# Nanobody replacements against a STAS domain-containing protein

The target is a STAS domain-containing protein, or one domain of it: MTVKFEKEPHARHTMIRVSGRLRSKHLDELKVQLAEAQPRIVLDLNGVTLVDIEIVRFLNDCEDAGVELLNCRPYIREWMIRENEREE

The starting binder is a 118-residue nanobody (VHH): EVQLVESGGGLVQPGGSLTLSCAASGSISIYNVLAWYRQAPGKKRELVAGIILGDIKKYMDSVKGRFTISRDNAKNSVYLQMNSLRAEDTAVYYCAAAKDIGGDDRYWGQGTLVTVSS

This is the structural model for those sequences.
Amino acid sequence: MTVKFEKEPHARHTMIRVSGRLRSKHLDELKVQLAEAQPRIVLDLNGVTLVDIEIVRFLNDCEDAGVELLNCRPYIREWMIRENEREE
Amino acid sequence: EVQLVESGGGLVQPGGSLTLSCAASGSISIYNVLAWYRQAPGKKRELVAGIILGDIKKYMDSVKGRFTISRDNAKNSVYLQMNSLRAEDTAVYYCAAAKDIGGDDRYWGQGTLVTVSS
């Protein structure tokens, strides 16, 4: 097991902290975390060191839907941008 | 903007079933949130069920296992199948759509009344 999810409810949002190597096999669990969270969701990606293409696509979908992404590493952010442009 | 029209409400006995429908005036595929809310007299409007990010379904605890949300993009429609109805499910049910999960820009239907009474 190479990934951890920690949920922190706050007055105006729910923070979901993710750490480890976040890969497509973790998508079902990440979706459960999102479904349990109540409005204004923040994903803190400070601890995420590695992602695959399916995660990149999913993070773009999350951001388009109003999920705030914090502390995303530059290479992940750059990959998200390139993948989002290809989907156009 | 989209117009939403709910239908399918009515009077039903406890333990009964109803299917609510929400017809949209345009494409529902562009909305990242499709949801059913309800409001009982004297209470705040509450989320009953939602579809977020196209396929993630969420339910309030009291309806899990009894209600099912679904959508049909070809018919621009959202559905709520309600089974094993209870008196506390009595409320006006509202269909809602939004582009943003946390945003304030929701489109609402007029509501359809569901009464669960013996």

The site includes two helical stretches of the target, one bearing Lys31, Leu34 and Ala35, the other Phe58, Asp61, Cys62 and Ala65, together with the loops that follow them. All three of the nanobody's binding loops, CDR1, CDR2 and CDR3, reach this surface. Numbering runs sequentially along each chain and follows no antibody scheme.

Every structure and binding effect described here is computed, not measured. Each round makes one replacement in the parent, the best design so far, and compares the variant with it.

## The three loops around target Ala35 and Ala65

Round 1. Binder Ile101, in CDR3, rests against target Ala65, and their backbones share a hydrogen bond. What does I101L do?

Result: Predicted affinity is essentially unchanged, and the parent keeps isoleucine. Leucine makes the same contacts, probably because it is similar in size and equally hydrophobic.

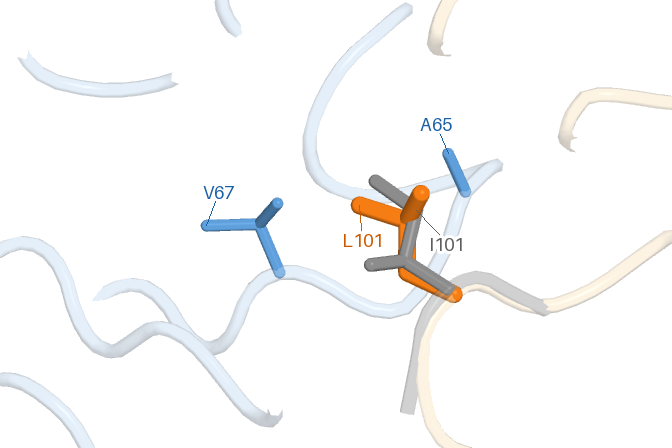
I101L beside target Ala65 and Val67, with the old side chain gray, the new one orange and target residues blue. Throughout, dashed lines are the polar contacts of just the one model drawn; some don't hold up in repeat predictions, and the text doesn't count them.

Round 2. In CDR2, binder Lys58 lies against target Ala35 and hydrogen-bonds to the backbone of target Ala37. How does K58E fare?

Result: A large predicted loss, with no reliable model of the complex. Glutamate cannot donate a hydrogen bond as lysine does, and backbone oxygens may repel its charge.

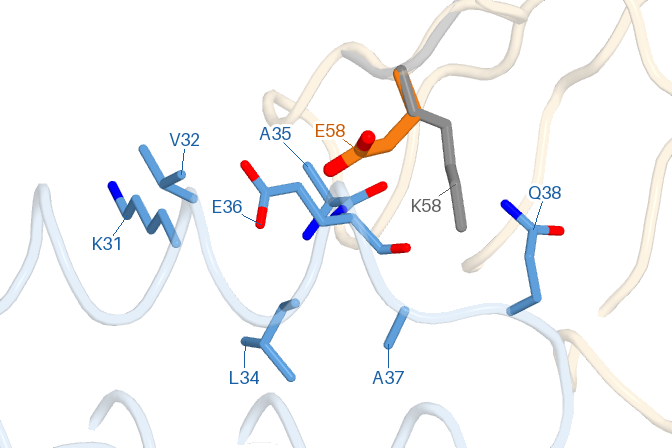
K58E laid onto the parent's pose, near target Leu34, Ala35, Glu36 and Ala37.

Round 3. What happens when I101Y puts an aromatic ring in place of the binder isoleucine touching target Ala65?

Result: Predicted affinity decreases sharply, and the binder's placement becomes uncertain. Since leucine is tolerated, tyrosine may be too bulky or too polar for this space.

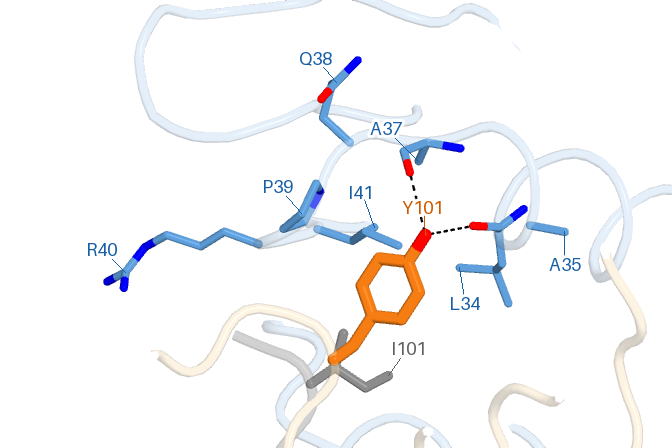
I101Y with target Leu34, Pro39, Arg40 and Ile41.

Round 4. Binder Asn32, in CDR1, also sits against target Ala65. What follows from N32I?

Result: The variant is far inferior by the score and has no dependable bound arrangement. Isoleucine's branched, nonpolar side chain may crowd the contact or disturb the loop, though one variant cannot settle which.

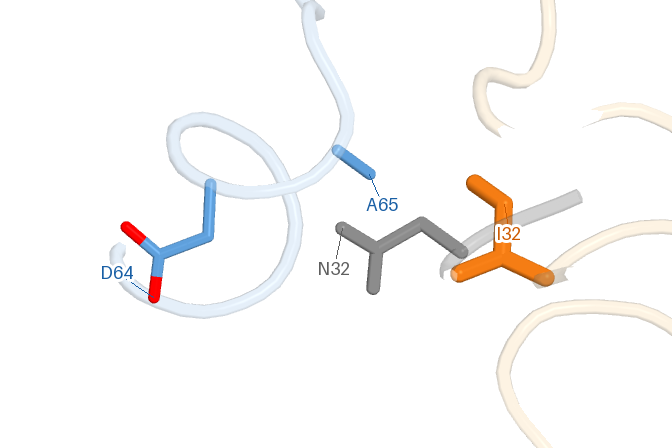
N32I next to target Asp64 and Ala65.

Round 5. Binder Lys58 meets target Ala35 and the Ala37 backbone. What is the effect of K58Q, which exchanges its charge for a neutral amide?

Result: Predicted affinity increases, and this variant becomes the parent. Gln58 hydrogen-bonds to the backbones of both target Leu34 and Ala37 while still touching Ala35. Elsewhere, binder Ile56 loses contact with target Phe58. An amide can both donate and accept hydrogen bonds, which likely suits the exposed backbone where this helix ends.

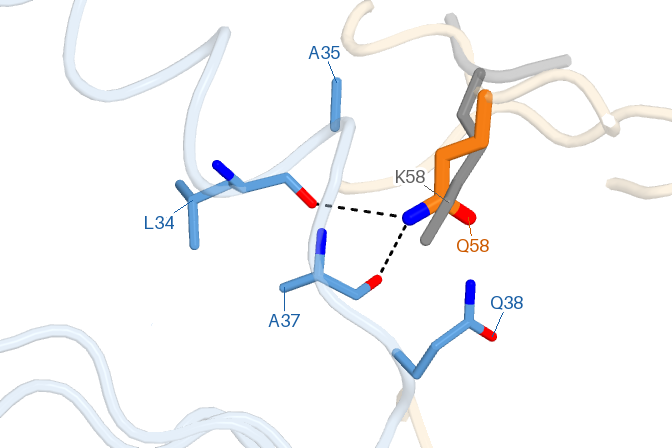
K58Q with target Leu34, Ala35, Ala37 and Gln38.

## CDR3 beside target Pro39 and Arg40

Round 6. Binder Gly102 only grazes target Pro39 and Arg40. How does G102L compare?

Result: Predicted affinity decreases greatly, and no trustworthy complex emerges. There may be too little room for leucine, or the loop may need glycine's flexibility.

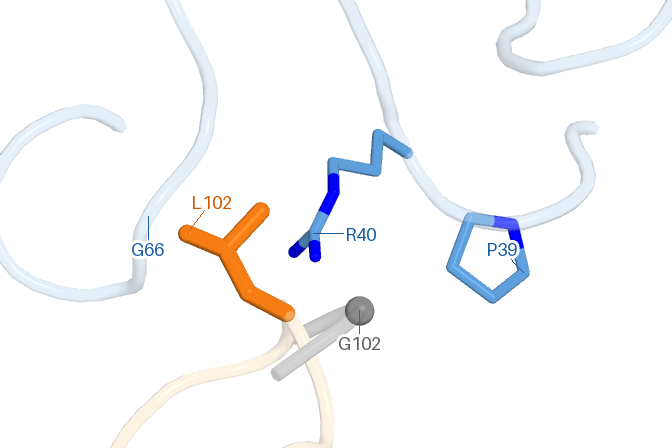
G102L overlaid on the parent's pose, beside target Pro39, Arg40 and Gly66.

Round 7. What about G102S, which places a small polar side chain at that same glancing contact?

Result: A predicted loss, so glycine stays. Ser102 does settle against target Arg40, but that contact does not explain the decline. Serine costs less than leucine, suggesting a penalty that grows with side-chain size.

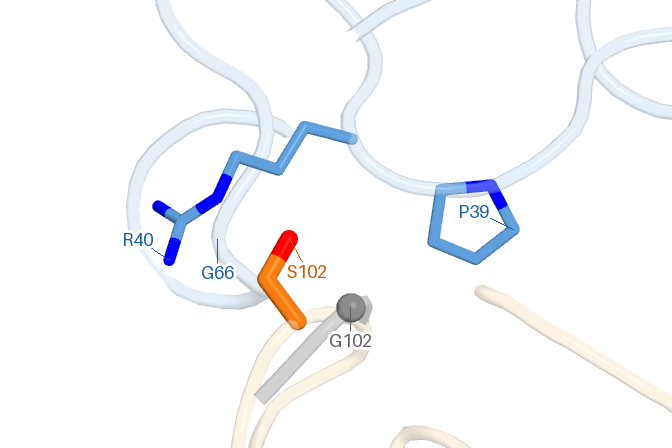
G102S near target Pro39, Arg40 and Gly66.

## CDR2 along the helix bearing target Leu34

Round 8. Binder Ile56 nestles among target Lys31, Leu34 and Ala35. What does I56Q bring?

Result: By the score it is far inferior, and its position on the target is unresolved. A polar amide probably matches poorly with a surface formed by leucine, alanine and the hydrocarbon stem of lysine.

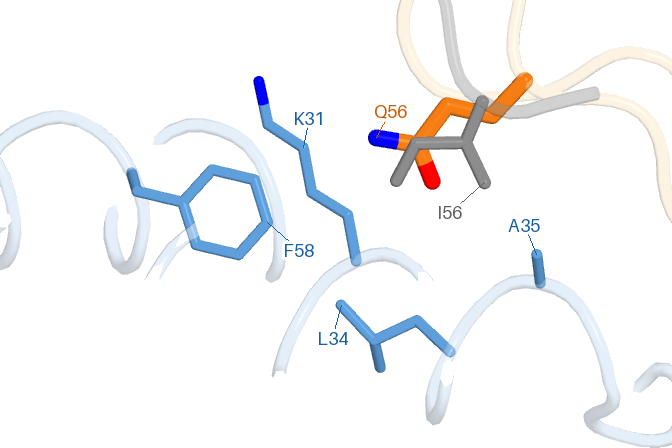
I56Q among target Lys31, Leu34, Ala35 and Phe58.

Round 9. Binder Gln58 bonds to the target backbone at Leu34 and Ala37 and touches Ala35. How does Q58L turn out?

Result: The predicted loss is large, and the complex cannot be modelled with confidence. Leucine is roughly glutamine's size, but its side chain forms no hydrogen bonds, which is the likely cause.

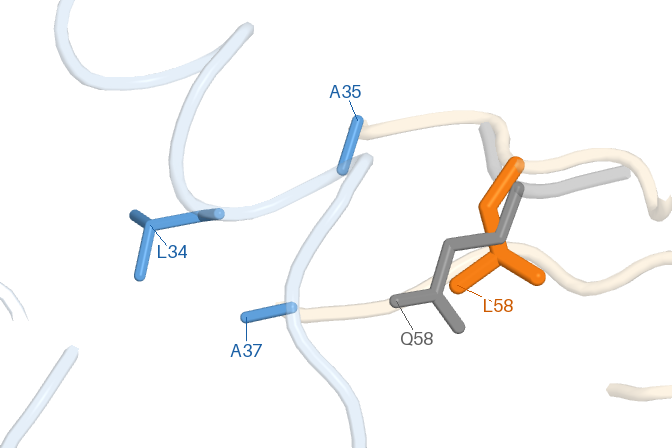
Q58L placed on the parent's pose, with target Leu34, Ala35 and Ala37.

Round 10. I56V trims one carbon from the binder side chain facing target Lys31, Leu34 and Ala35. What is the outcome?

Result: Predicted affinity decreases, and isoleucine is retained. Val56 reaches the same target residues, so the difference presumably lies in how snugly it fills the space between them.

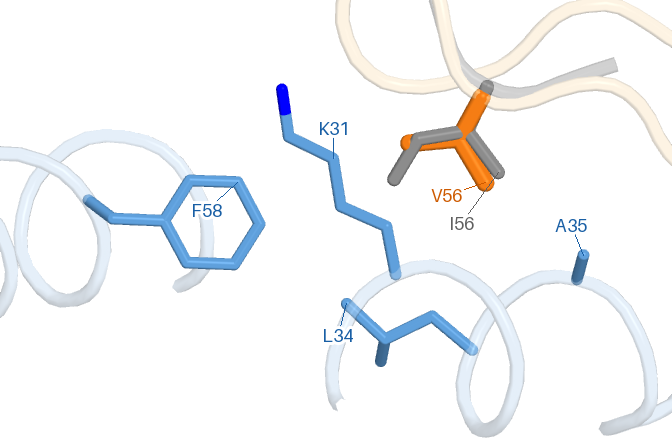
I56V facing target Lys31, Leu34, Ala35 and Phe58.

## CDR3 and CDR2 across both helices

Round 11. Binder Asp100, in CDR3, makes only marginal contact with target Ala65 and Gly66. What does D100G do?

Result: A steep predicted loss, without a credible binding geometry. Such faint contacts do not account for it. Glycine may loosen the loop right beside the backbone hydrogen bond made by binder Ile101.

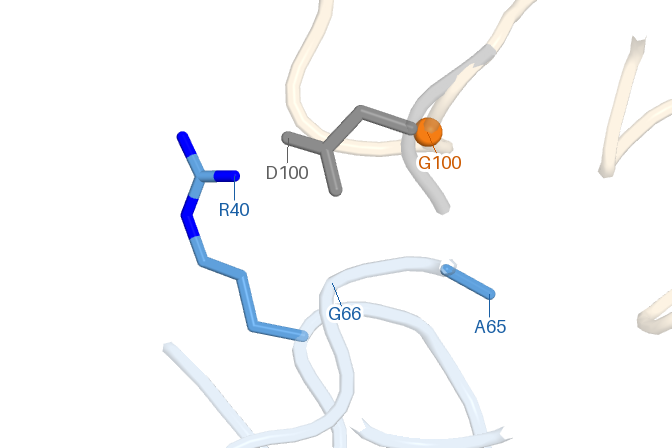
D100G superimposed on the parent's pose, near target Arg40, Ala65 and Gly66.

Round 12. How does I56H fare, with a ring replacing the binder isoleucine against target Lys31, Leu34 and Ala35?

Result: Predicted affinity decreases markedly, leaving the bound orientation in doubt. Flat, polar histidine seems to suit this nonpolar patch as poorly as glutamine does.

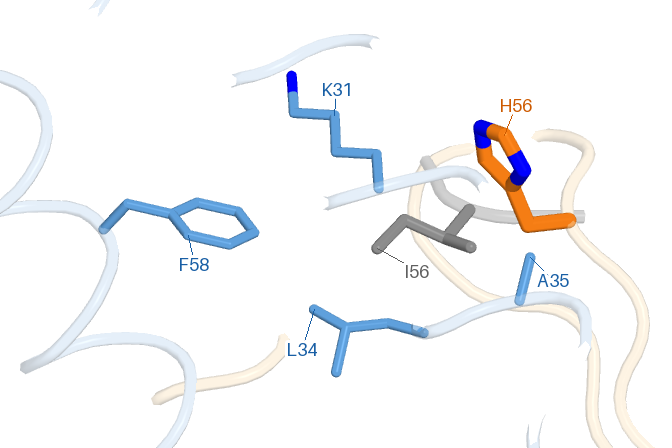
I56H beside target Lys31, Leu34, Ala35 and Phe58.

Round 13. D100K reverses the charge of the binder aspartate that skims target Ala65 and Gly66. What follows?

Result: A predicted gain, and D100K joins K58Q in the parent. Lys100 hydrogen-bonds to the backbone of target Asp64 and lies against Ala65. Its length probably brings that backbone within reach, and a positive charge may suit a helix end carrying target Asp61, Glu63 and Asp64.

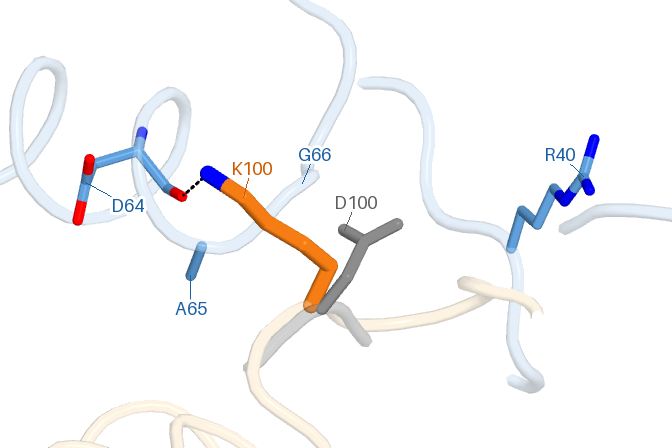
D100K with target Arg40, Asp64, Ala65 and Gly66.

Round 14. Binder Gln58 contacts target Ala35 and the backbone at Leu34 and Ala37. What happens with Q58Y?

Result: This variant is far inferior by the score, and no convincing placement is found. Tyrosine can form hydrogen bonds, but its large, rigid ring probably cannot put the hydroxyl where the amide sits.

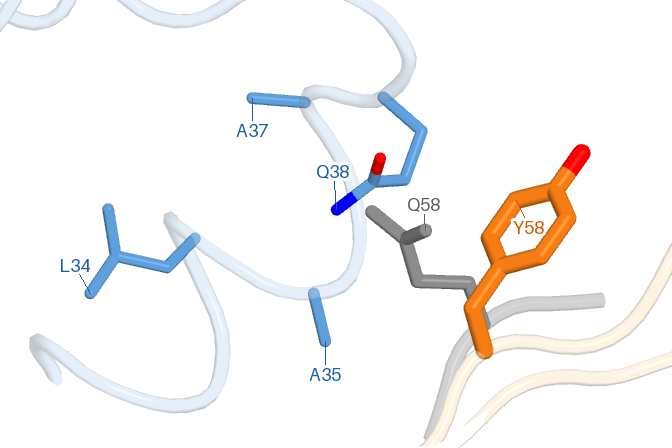
Q58Y near target Leu34, Ala35, Ala37 and Gln38.

Round 15. Binder Arg106, further along CDR3, has no consistent contact with the target. What is the effect of R106A?

Result: The variant is superior by the score, and R106A is carried forward. Ala106 makes no lasting contact either, but binder Ile101 now touches target Pro39. The benefit appears indirect, perhaps because CDR3 settles differently without the long, charged arginine.

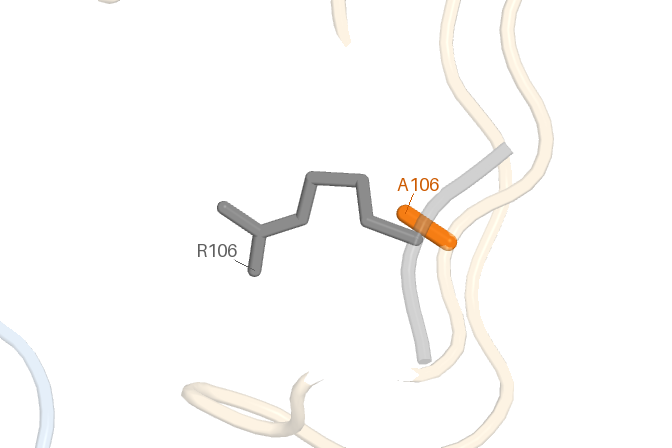
R106A, with no target residue close enough to be drawn.

## CDR2 opposite target Lys31

Round 16. Binder Asp55 forms a salt bridge with target Lys31. How does D55K compare with the parent?

Result: A heavy predicted loss, with no well-defined complex. The replacement removes the acidic half of the salt bridge and likely sets two positive charges against each other.

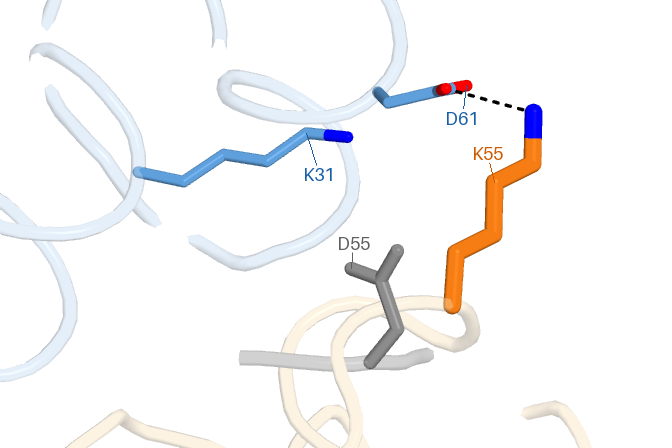
D55K with target Lys31 and Asp61.

Round 17. What if D55I gives an uncharged, hydrophobic side chain to the binder position paired with target Lys31?

Result: Predicted affinity decreases strongly, the docking is unreliable, and aspartate stays. Since a neutral residue also fares badly, losing the salt bridge probably matters even without charge repulsion.

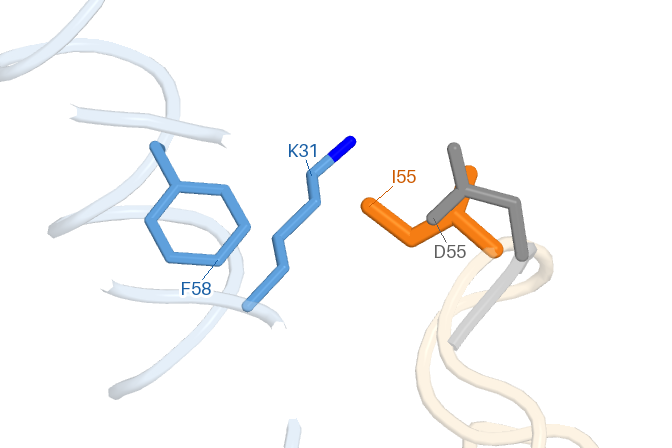
D55I laid onto the parent's pose, near target Lys31 and Phe58.

## The whole interface

The best design of the series carries K58Q/D100K/R106A. It is far superior to the start by the score, and its interface is predicted with confidence.

Its sequence is: EVQLVESGGGLVQPGGSLTLSCAASGSISIYNVLAWYRQAPGKKRELVAGIILGDIKQYMDSVKGRFTISRDNAKNSVYLQMNSLRAEDTAVYYCAAAKKIGGDDAYWGQGTLVTVSS

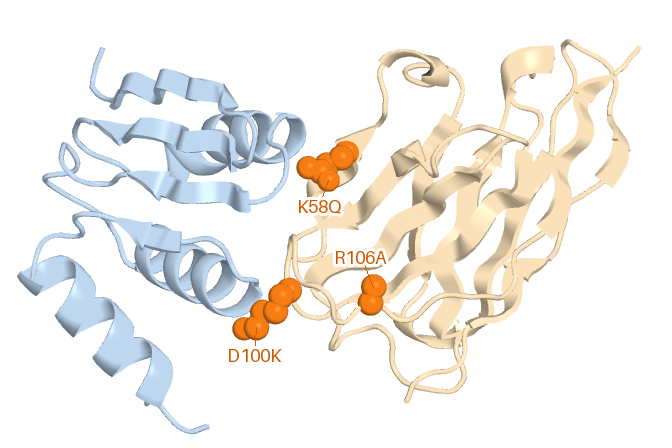
The final complex, with the target pale blue, the binder pale orange and the K58Q/D100K/R106A side chains as orange spheres.

The predictions favor a binder that hydrogen-bonds to the target's backbone near the ends of both helices. At one end, glutamine is the best residue tried at binder position 58, linking target Leu34 and Ala37. At the other, binder Lys100 reaches target Asp64, while the backbone of binder Ile101 pairs with that of target Ala65.

Around these bonds, the models prefer aliphatic side chains of fitting size. Binder position 56 does best with isoleucine against target Lys31, Leu34 and Ala35. Binder Ile101 covers target Pro39, Ile41 and Ala65, and leucine serves about as well in the starting design. Binder Leu53 rests on target Asp61, Cys62 and Ala65, although no round tests it. The predictions also favor keeping binder Asp55 for its salt bridge to target Lys31, along with binder Asn32 and Gly102, and using alanine over arginine at position 106.

On the binder, they argue against polar or shorter side chains at 56, acidic, aliphatic or aromatic ones at 58, and giving up the negative charge at 55. They likewise disfavor isoleucine at 32, glycine at 100, tyrosine at 101 and added bulk at 102.